# Designing a minibinder for a DUF1579 domain-containing protein

The target is a DUF1579 domain-containing protein from Cystobacterineae.

Target sequence: MHTLHTAALILSLLSANPAPAAPAPEAEPWAAWAPILGRWVAEAKTQPDGSSGWFSLEREVRGRVLVRKNHAEYPAANGRPASVHDDLMVIYPEGKKTRADYWDNEGHVIHYEVSFPEPSKVVFLSDPAPGAPRFRLTYSWTGATPAEVALTFEIAPPNAPDTFKPYITTKVRRDGSARN

Starting binder: GEAERNWALYFLRNAARLGRREIVRKTAEEYLKEFKDPEDRAKIQELYERYGISENPNVSDLDPNEPSLPQP

All structures and binding effects here are computed predictions, and none has been measured.

## The binder's long loop and first helix

Round 1 changes binder Glu66 to Asp, at a loop position with no lasting target contact. The Asp66 form is predicted to grip the target far less tightly, so the starting design remains the incumbent, the best so far. The variant cannot be placed reliably on the target. Asp keeps the charge and is only one carbon shorter, and the contacts do not explain the drop.

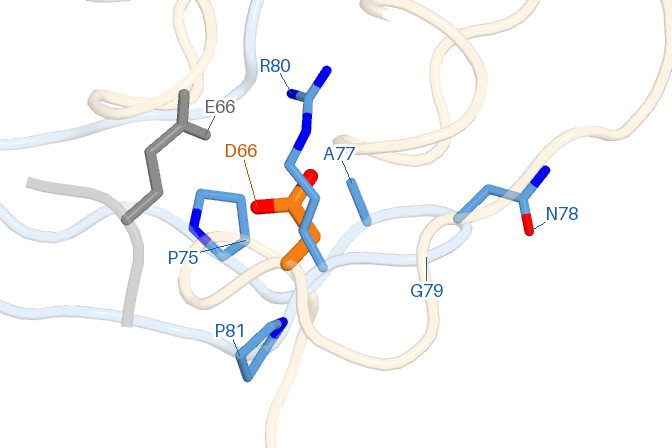
Glu66 to Asp, overlaid on the earlier pose near target Asn78, Gly79 and Arg80, with the old side chain gray, the new one orange and target residues blue. Throughout, dashed lines are the polar contacts of just the one model drawn; a bond that most other predictions lack is treated as absent in the text.

Round 2 makes two mutations in the first helix, Phe11 to Leu and Arg17 to Trp. Phe11 rests against target Ile155, Lys165 and Tyr167, while Arg17 has a backbone hydrogen bond to target Arg80. The bottom line is greatly improved predicted binding, and the double mutant becomes the incumbent. Leu11 keeps the same partners. Trp17 keeps the hydrogen bond and also lies against target Arg80 and Pro81. Binder Leu18 gains a backbone hydrogen bond to target Arg80, and binder Thr27 and Tyr31 reach target Lys165. An aromatic ring plausibly suits an arginine and proline surface better than another positive charge, though this round cannot separate the two mutations.

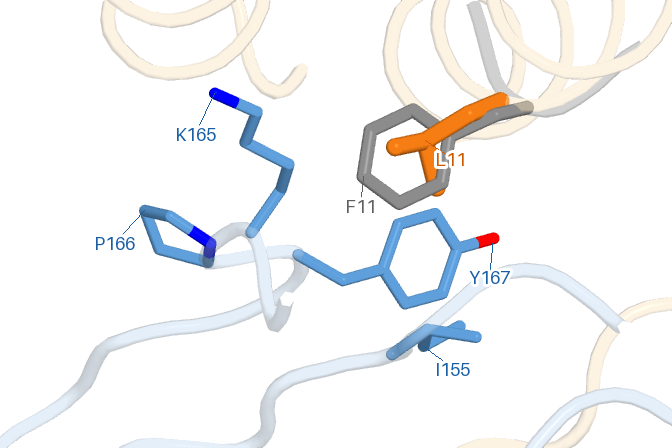
Phe11 to Leu, with target Ile155, Lys165, Pro166 and Tyr167.

Round 3 changes Asn58 to Asp, where the binder's loop grazes target Asn78 and Gly79. The predicted binding call is essentially unchanged, and the incumbent stays. Asp58 grazes the same residues, so the added charge probably has little to interact with.

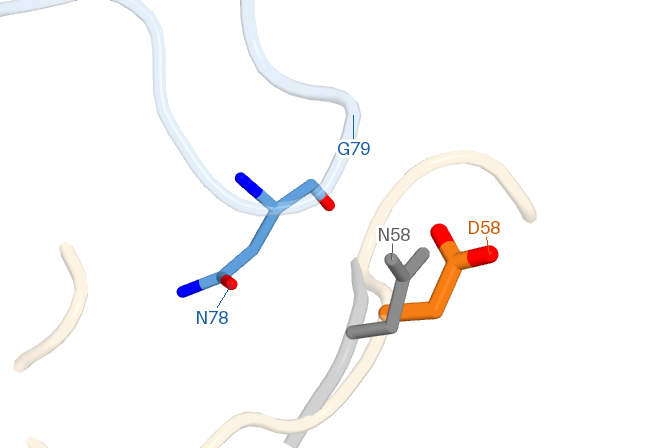
Asn58 to Asp, beside target Asn78 and Gly79.

## Both helices and the approach to the tail

Round 4 pairs Ile23 to Val with Ser68 to Tyr. Ile23, in the second helix, sits against target Pro166 and Tyr167, and Ser68 has a backbone hydrogen bond to target His108. Computationally, the pair binds less well than the incumbent and is dropped. Tyr68 keeps the backbone bond and adds nothing, while the smaller Val23 reaches only target Tyr167. Losing the proline contact is a plausible cause, but either mutation could be responsible.

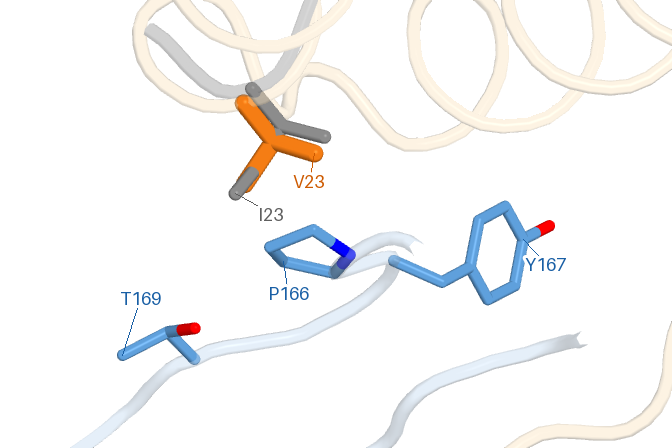
Ile23 to Val, with target Pro166, Tyr167 and Thr169.

Round 5 combines Ala3 to Gln and Glu4 to Thr at the start of the first helix. Ala3 has no stable target contact, and Glu4 only brushes target Asn159. Against the incumbent, the prediction is far worse, and neither mutation is kept. No dependable binding arrangement emerges. Threonine's branching near the backbone tends to disfavor helices, which might matter, but the original contacts explain little.

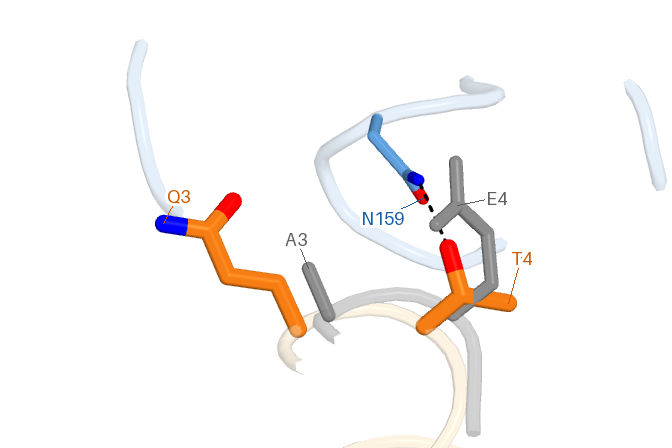
Glu4 to Thr and Ala3 to Gln, near target Asn159.

Round 6 tries Glu66 to Asp again, now alongside Leu11 and Trp17. Glu66 still has no regular partner on the target. The modelled interface is likely about as good as the incumbent's, and Glu66 stays. Asp66 also finds no partner, although binder Pro70 picks up target Phe153. The contrast with round 1 suggests that a mutation's predicted effect can depend on the design carrying it.

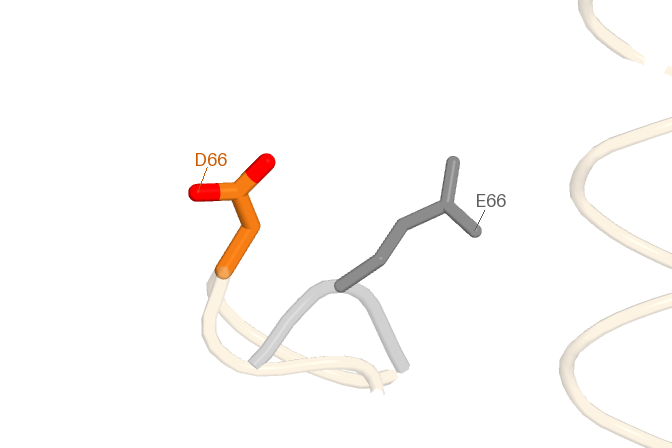
Glu66 to Asp, with no target residue close enough to be drawn.

Round 7 changes Trp7 to Asn. This first-helix tryptophan nestles among target Pro133, Ile155, Pro157 and Pro158. The Asn7 form is expected to hold the target far less tightly and is set aside. Its position on the target becomes uncertain. A small polar amide probably cannot replace a broad ring on this nonpolar, proline-rich patch.

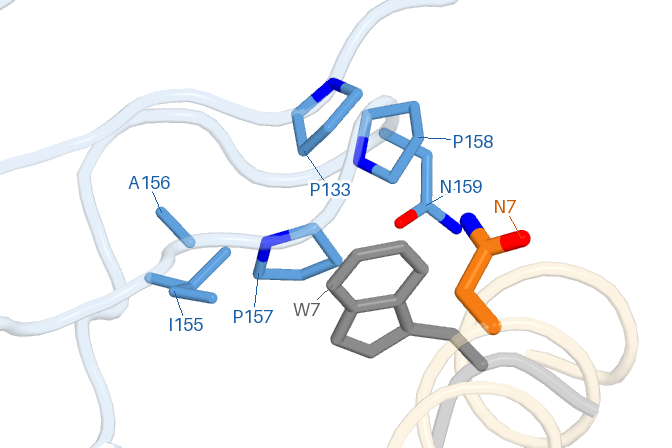
Trp7 to Asn, overlaid on the earlier pose with target Pro133, Ile155, Pro157 and Pro158.

## The binder's tail and the Tyr167 surface

Round 8 changes the binder's terminal Pro72 to Ser. The proline touches target Leu137, Leu151, Phe153 and Ile168, and its backbone hydrogen-bonds to target Arg68. The upshot is predicted binding that hardly moves, so Pro72 stays. Ser72 retains only target Phe153 from that set but forms a hydrogen bond to target Asn70, while binder Gln71 loses its backbone bond to target Tyr102. The new polar contact may offset the losses, or the chain's end may simply contribute little.

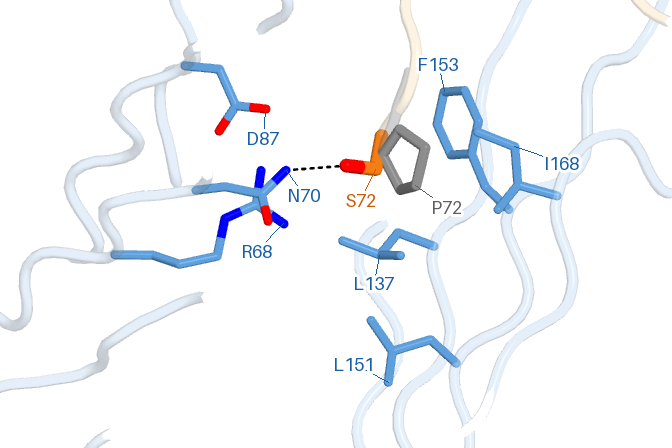
Pro72 to Ser, with target Arg68, Asn70, Leu137, Leu151, Phe153 and Ile168.

Round 9 changes Leu11 to Phe, restoring the starting residue. Leu11 lies against target Ile155, Lys165 and Tyr167. The predicted call is improved binding, and this variant becomes the incumbent. Phe11 touches target Lys165 and Tyr167 but no longer Ile155, and binder Thr27 loses target Lys165. The contacts do not explain the gain, though a flat ring may fit the tyrosine and the lysine's carbon chain better. With Phe11 restored, Trp17 is the only difference from the start, which credits it with the gain in round 2.

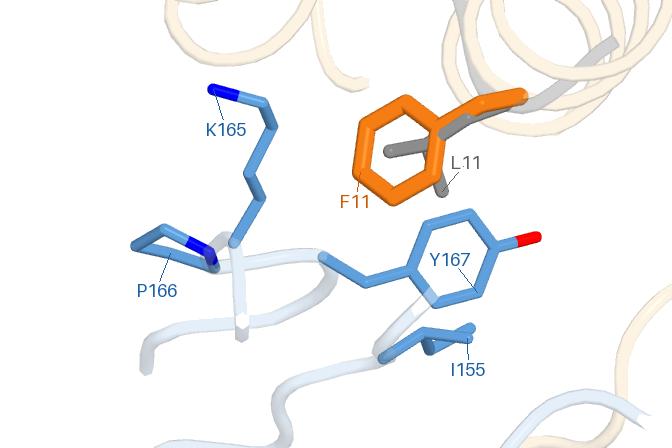
Leu11 to Phe, with target Ile155, Lys165, Pro166 and Tyr167.

Round 10 changes Pro72 to Tyr. In this incumbent, the proline meets target Leu151, Phe153 and Ile168 and keeps its backbone bond to target Arg68. In the computation, the Tyr72 binder performs comparably and is not adopted. Tyr72 preserves those contacts and adds target Leu137, while binder Arg20 loses a hydrogen bond to the backbone of target Thr169. With both Ser and Tyr tolerated, this position seems undemanding about size.

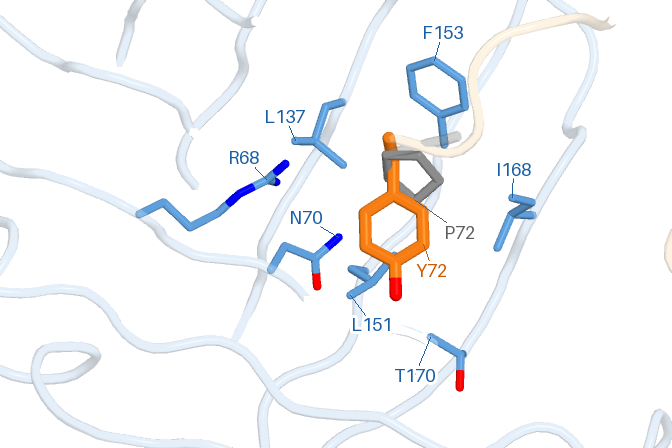
Pro72 to Tyr, with target Arg68, Leu137, Leu151, Phe153 and Ile168.

Round 11 joins Ala3 to Arg with Gln71 to Leu. Ala3 skims target Asn159. Gln71 touches target Tyr74, His85 and Ile168, hydrogen-bonding to Tyr74 and, through its backbone, to target Tyr102. The pair is predicted to be much worse than the incumbent and is discarded. The binder no longer settles convincingly on the target. Leucine cannot make glutamine's side-chain hydrogen bond, which is a reasonable explanation, but Arg3 may also contribute.

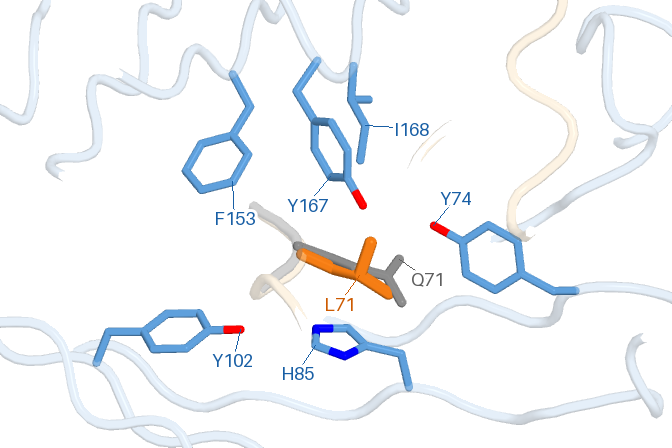
Gln71 to Leu, with target Tyr74, His85, Tyr102 and Ile168.

## The second helix, tail and loop

Round 12 changes Tyr31 to Ile in the second helix, where the tyrosine leans on target Lys165. The predicted interface is likely far poorer than the incumbent's, so Tyr31 remains. Ile31 makes no lasting target contact, and binder Glu34 loses its salt bridge to target Lys165. Binder Trp17 and Arg20 also lose target Pro81 and Thr169 respectively, although binder Leu18 gains target Ile168. The tyrosine may hold the lysine in place and help seat both helices.

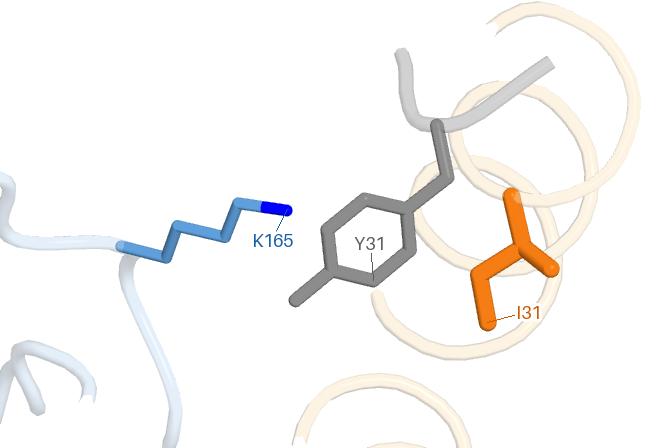
Tyr31 to Ile, beside target Lys165.

Round 13 combines Leu69 to Ile and Pro72 to Arg. Leu69 touches target Ile155 and Tyr167, and Pro72 touches target Leu151, Phe153 and Ile168, with its backbone bonded to target Arg68. This form is predicted to grip less tightly, and the incumbent stands. Both new residues keep those partners, but the surroundings shift. Binder Gln71 trades target Tyr102 and Ile168 for a hydrogen bond to target Glu106, binder Arg20 trades target Thr169 for Tyr74, and binder Ser60 meets target Gly79. The tail may sit less comfortably, though neither mutation can be singled out.

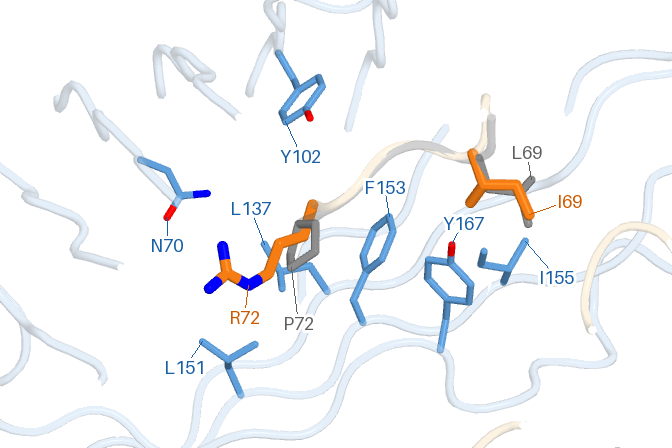
Pro72 to Arg and Leu69 to Ile, with target Leu151, Phe153, Ile155 and Tyr167.

Round 14 revisits Asn58 to Asp, with Asn58 still lightly touching target Asn78 and Gly79. The bottom line is essentially unaffected predicted binding, and Asn58 is retained. Asp58 makes the same glancing contacts, and binder Ser60 reaches target Gly79. As in round 3, this edge appears indifferent to amide or acid.

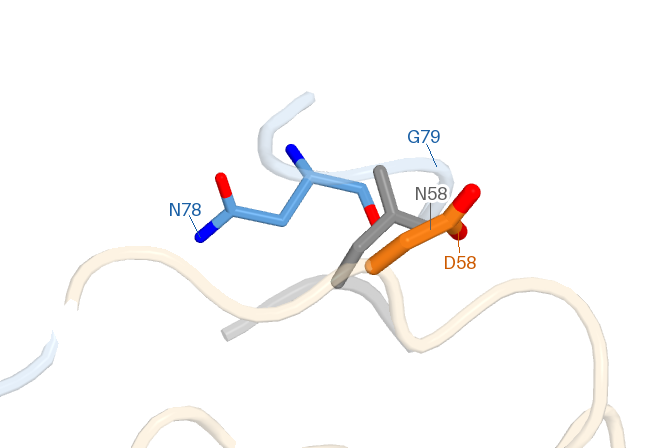
Asn58 to Asp, with target Asn78 and Gly79.

Round 15 changes Ile23 to Leu, where the isoleucine fits against target Pro166 and Tyr167. The computed call is greatly weakened binding, so Ile23 stays. Leu23 keeps target Tyr167 but misses Pro166, as Val23 did. Binder Tyr31 and Glu34 both lose target Lys165, and binder Arg20 loses target Thr169, while binder Leu18 gains target Ile168. Leucine and isoleucine are the same size, so shape probably matters here, perhaps by setting how the second helix lies.

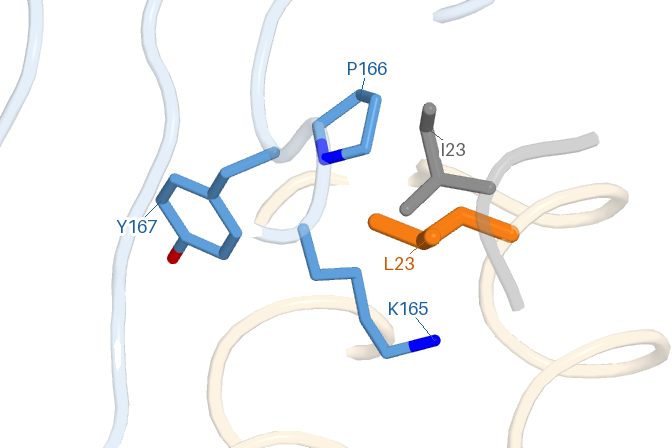
Ile23 to Leu, with target Lys165, Pro166 and Tyr167.

## Around target Tyr167, Lys165 and Asn159

Round 16 pairs Ala3 to Asn with Asn14 to Met in the first helix. Ala3 brushes target Asn159, and Asn14 rests against target Tyr167. Computationally, the variant binds about as well as the incumbent, which stays. Asn3 has no persistent contact, Met14 keeps target Tyr167, and binder Pro72 loses target Leu151. Position 14 seems to accept a polar or nonpolar side chain, unless the two mutations cancel.

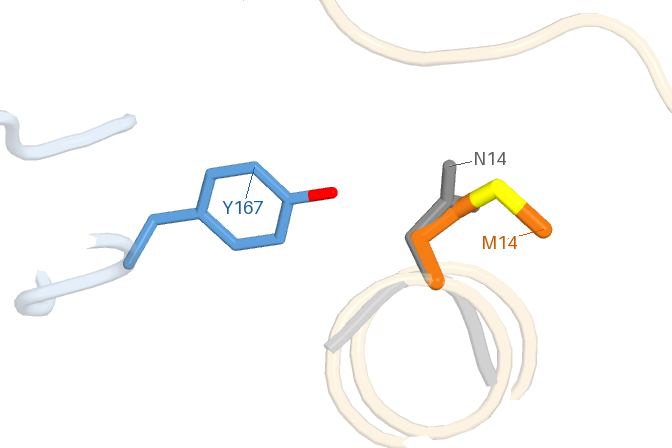
Asn14 to Met, beside target Tyr167.

Round 17 changes Glu30 to Trp. This second-helix glutamate forms a salt bridge with target Lys165. Relative to the incumbent, predicted binding is far worse, and Glu30 is kept. Trp30 touches the lysine but cannot pair with its charge. Binder Glu34 also loses its salt bridge to that lysine, and binder Pro72 loses target Leu151. Ring contact apparently cannot make up for the lost charge pairing.

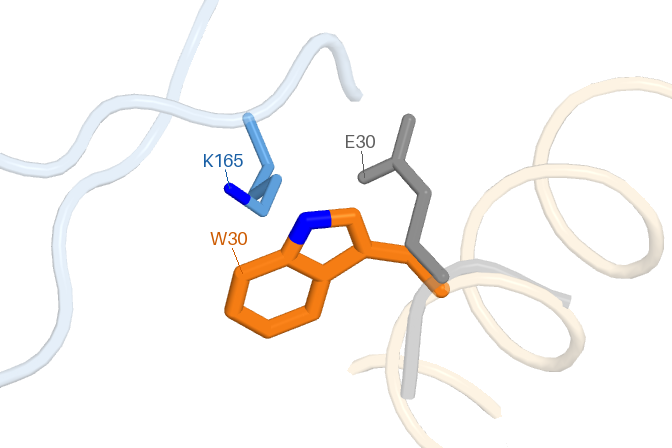
Glu30 to Trp, beside target Lys165.

Round 18 changes Glu4 to Gln. In this incumbent, Glu4 touches target Asn159 and hydrogen-bonds to it. The modelled interface is likely on a par with the incumbent's, so Glu4 remains. Gln4 only grazes that asparagine, and binder Ser60 meets target Gly79. The lost hydrogen bond was probably worth little, as is common where water can compete.

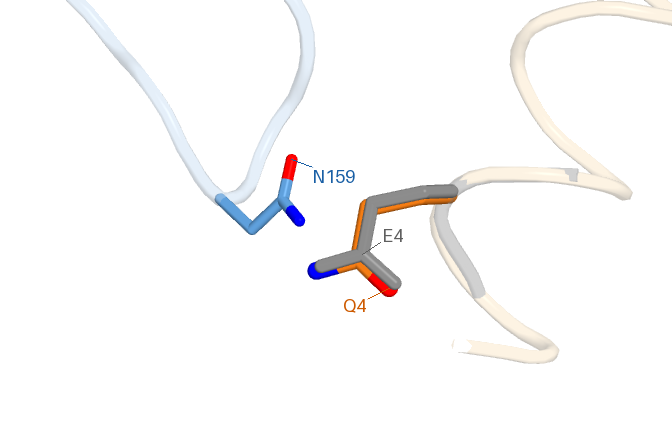
Glu4 to Gln, beside target Asn159.

## What the target wants from a binder

The best design is the round 9 incumbent, which differs from the start only by Arg17 to Trp. It is predicted to bind far better than the start, with a confidently modelled interface.

Final binder: GEAERNWALYFLRNAAWLGRREIVRKTAEEYLKEFKDPEDRAKIQELYERYGISENPNVSDLDPNEPSLPQP

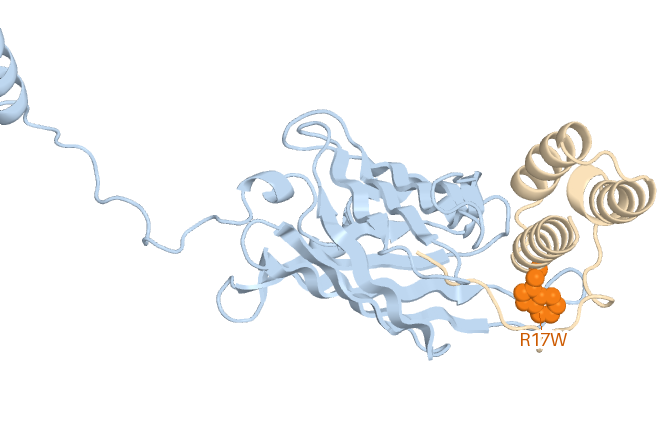
The final complex, with the target pale blue, the binder pale orange and the changed side chain, Trp17, as orange spheres.

The predictions favor aromatic side chains on the binder's first helix: Trp7 on the target's proline-rich patch, Phe11 against target Lys165 and Tyr167, and Trp17 against target Arg80 and Pro81. On the second helix, they favor Ile23 shaped to target Pro166 and Tyr167, and Glu30, Tyr31 and Glu34 around target Lys165, with the acids pairing its charge and the ring lying against it. Binder Glu34 was never mutated, so its role is inferred from contacts.

In the tail, the predictions lean toward keeping Leu69 and the hydrogen-bonding Gln71, though both were changed only in pairs. Binder positions 4, 14, 58 and 72 tolerate some substitutions without predicted gain, and Asp66 is tolerated in only one of two backgrounds. The changes to avoid, on these predictions, are a small polar residue at binder position 7, even a close relative of isoleucine at 23, and any that disrupt the group around target Lys165.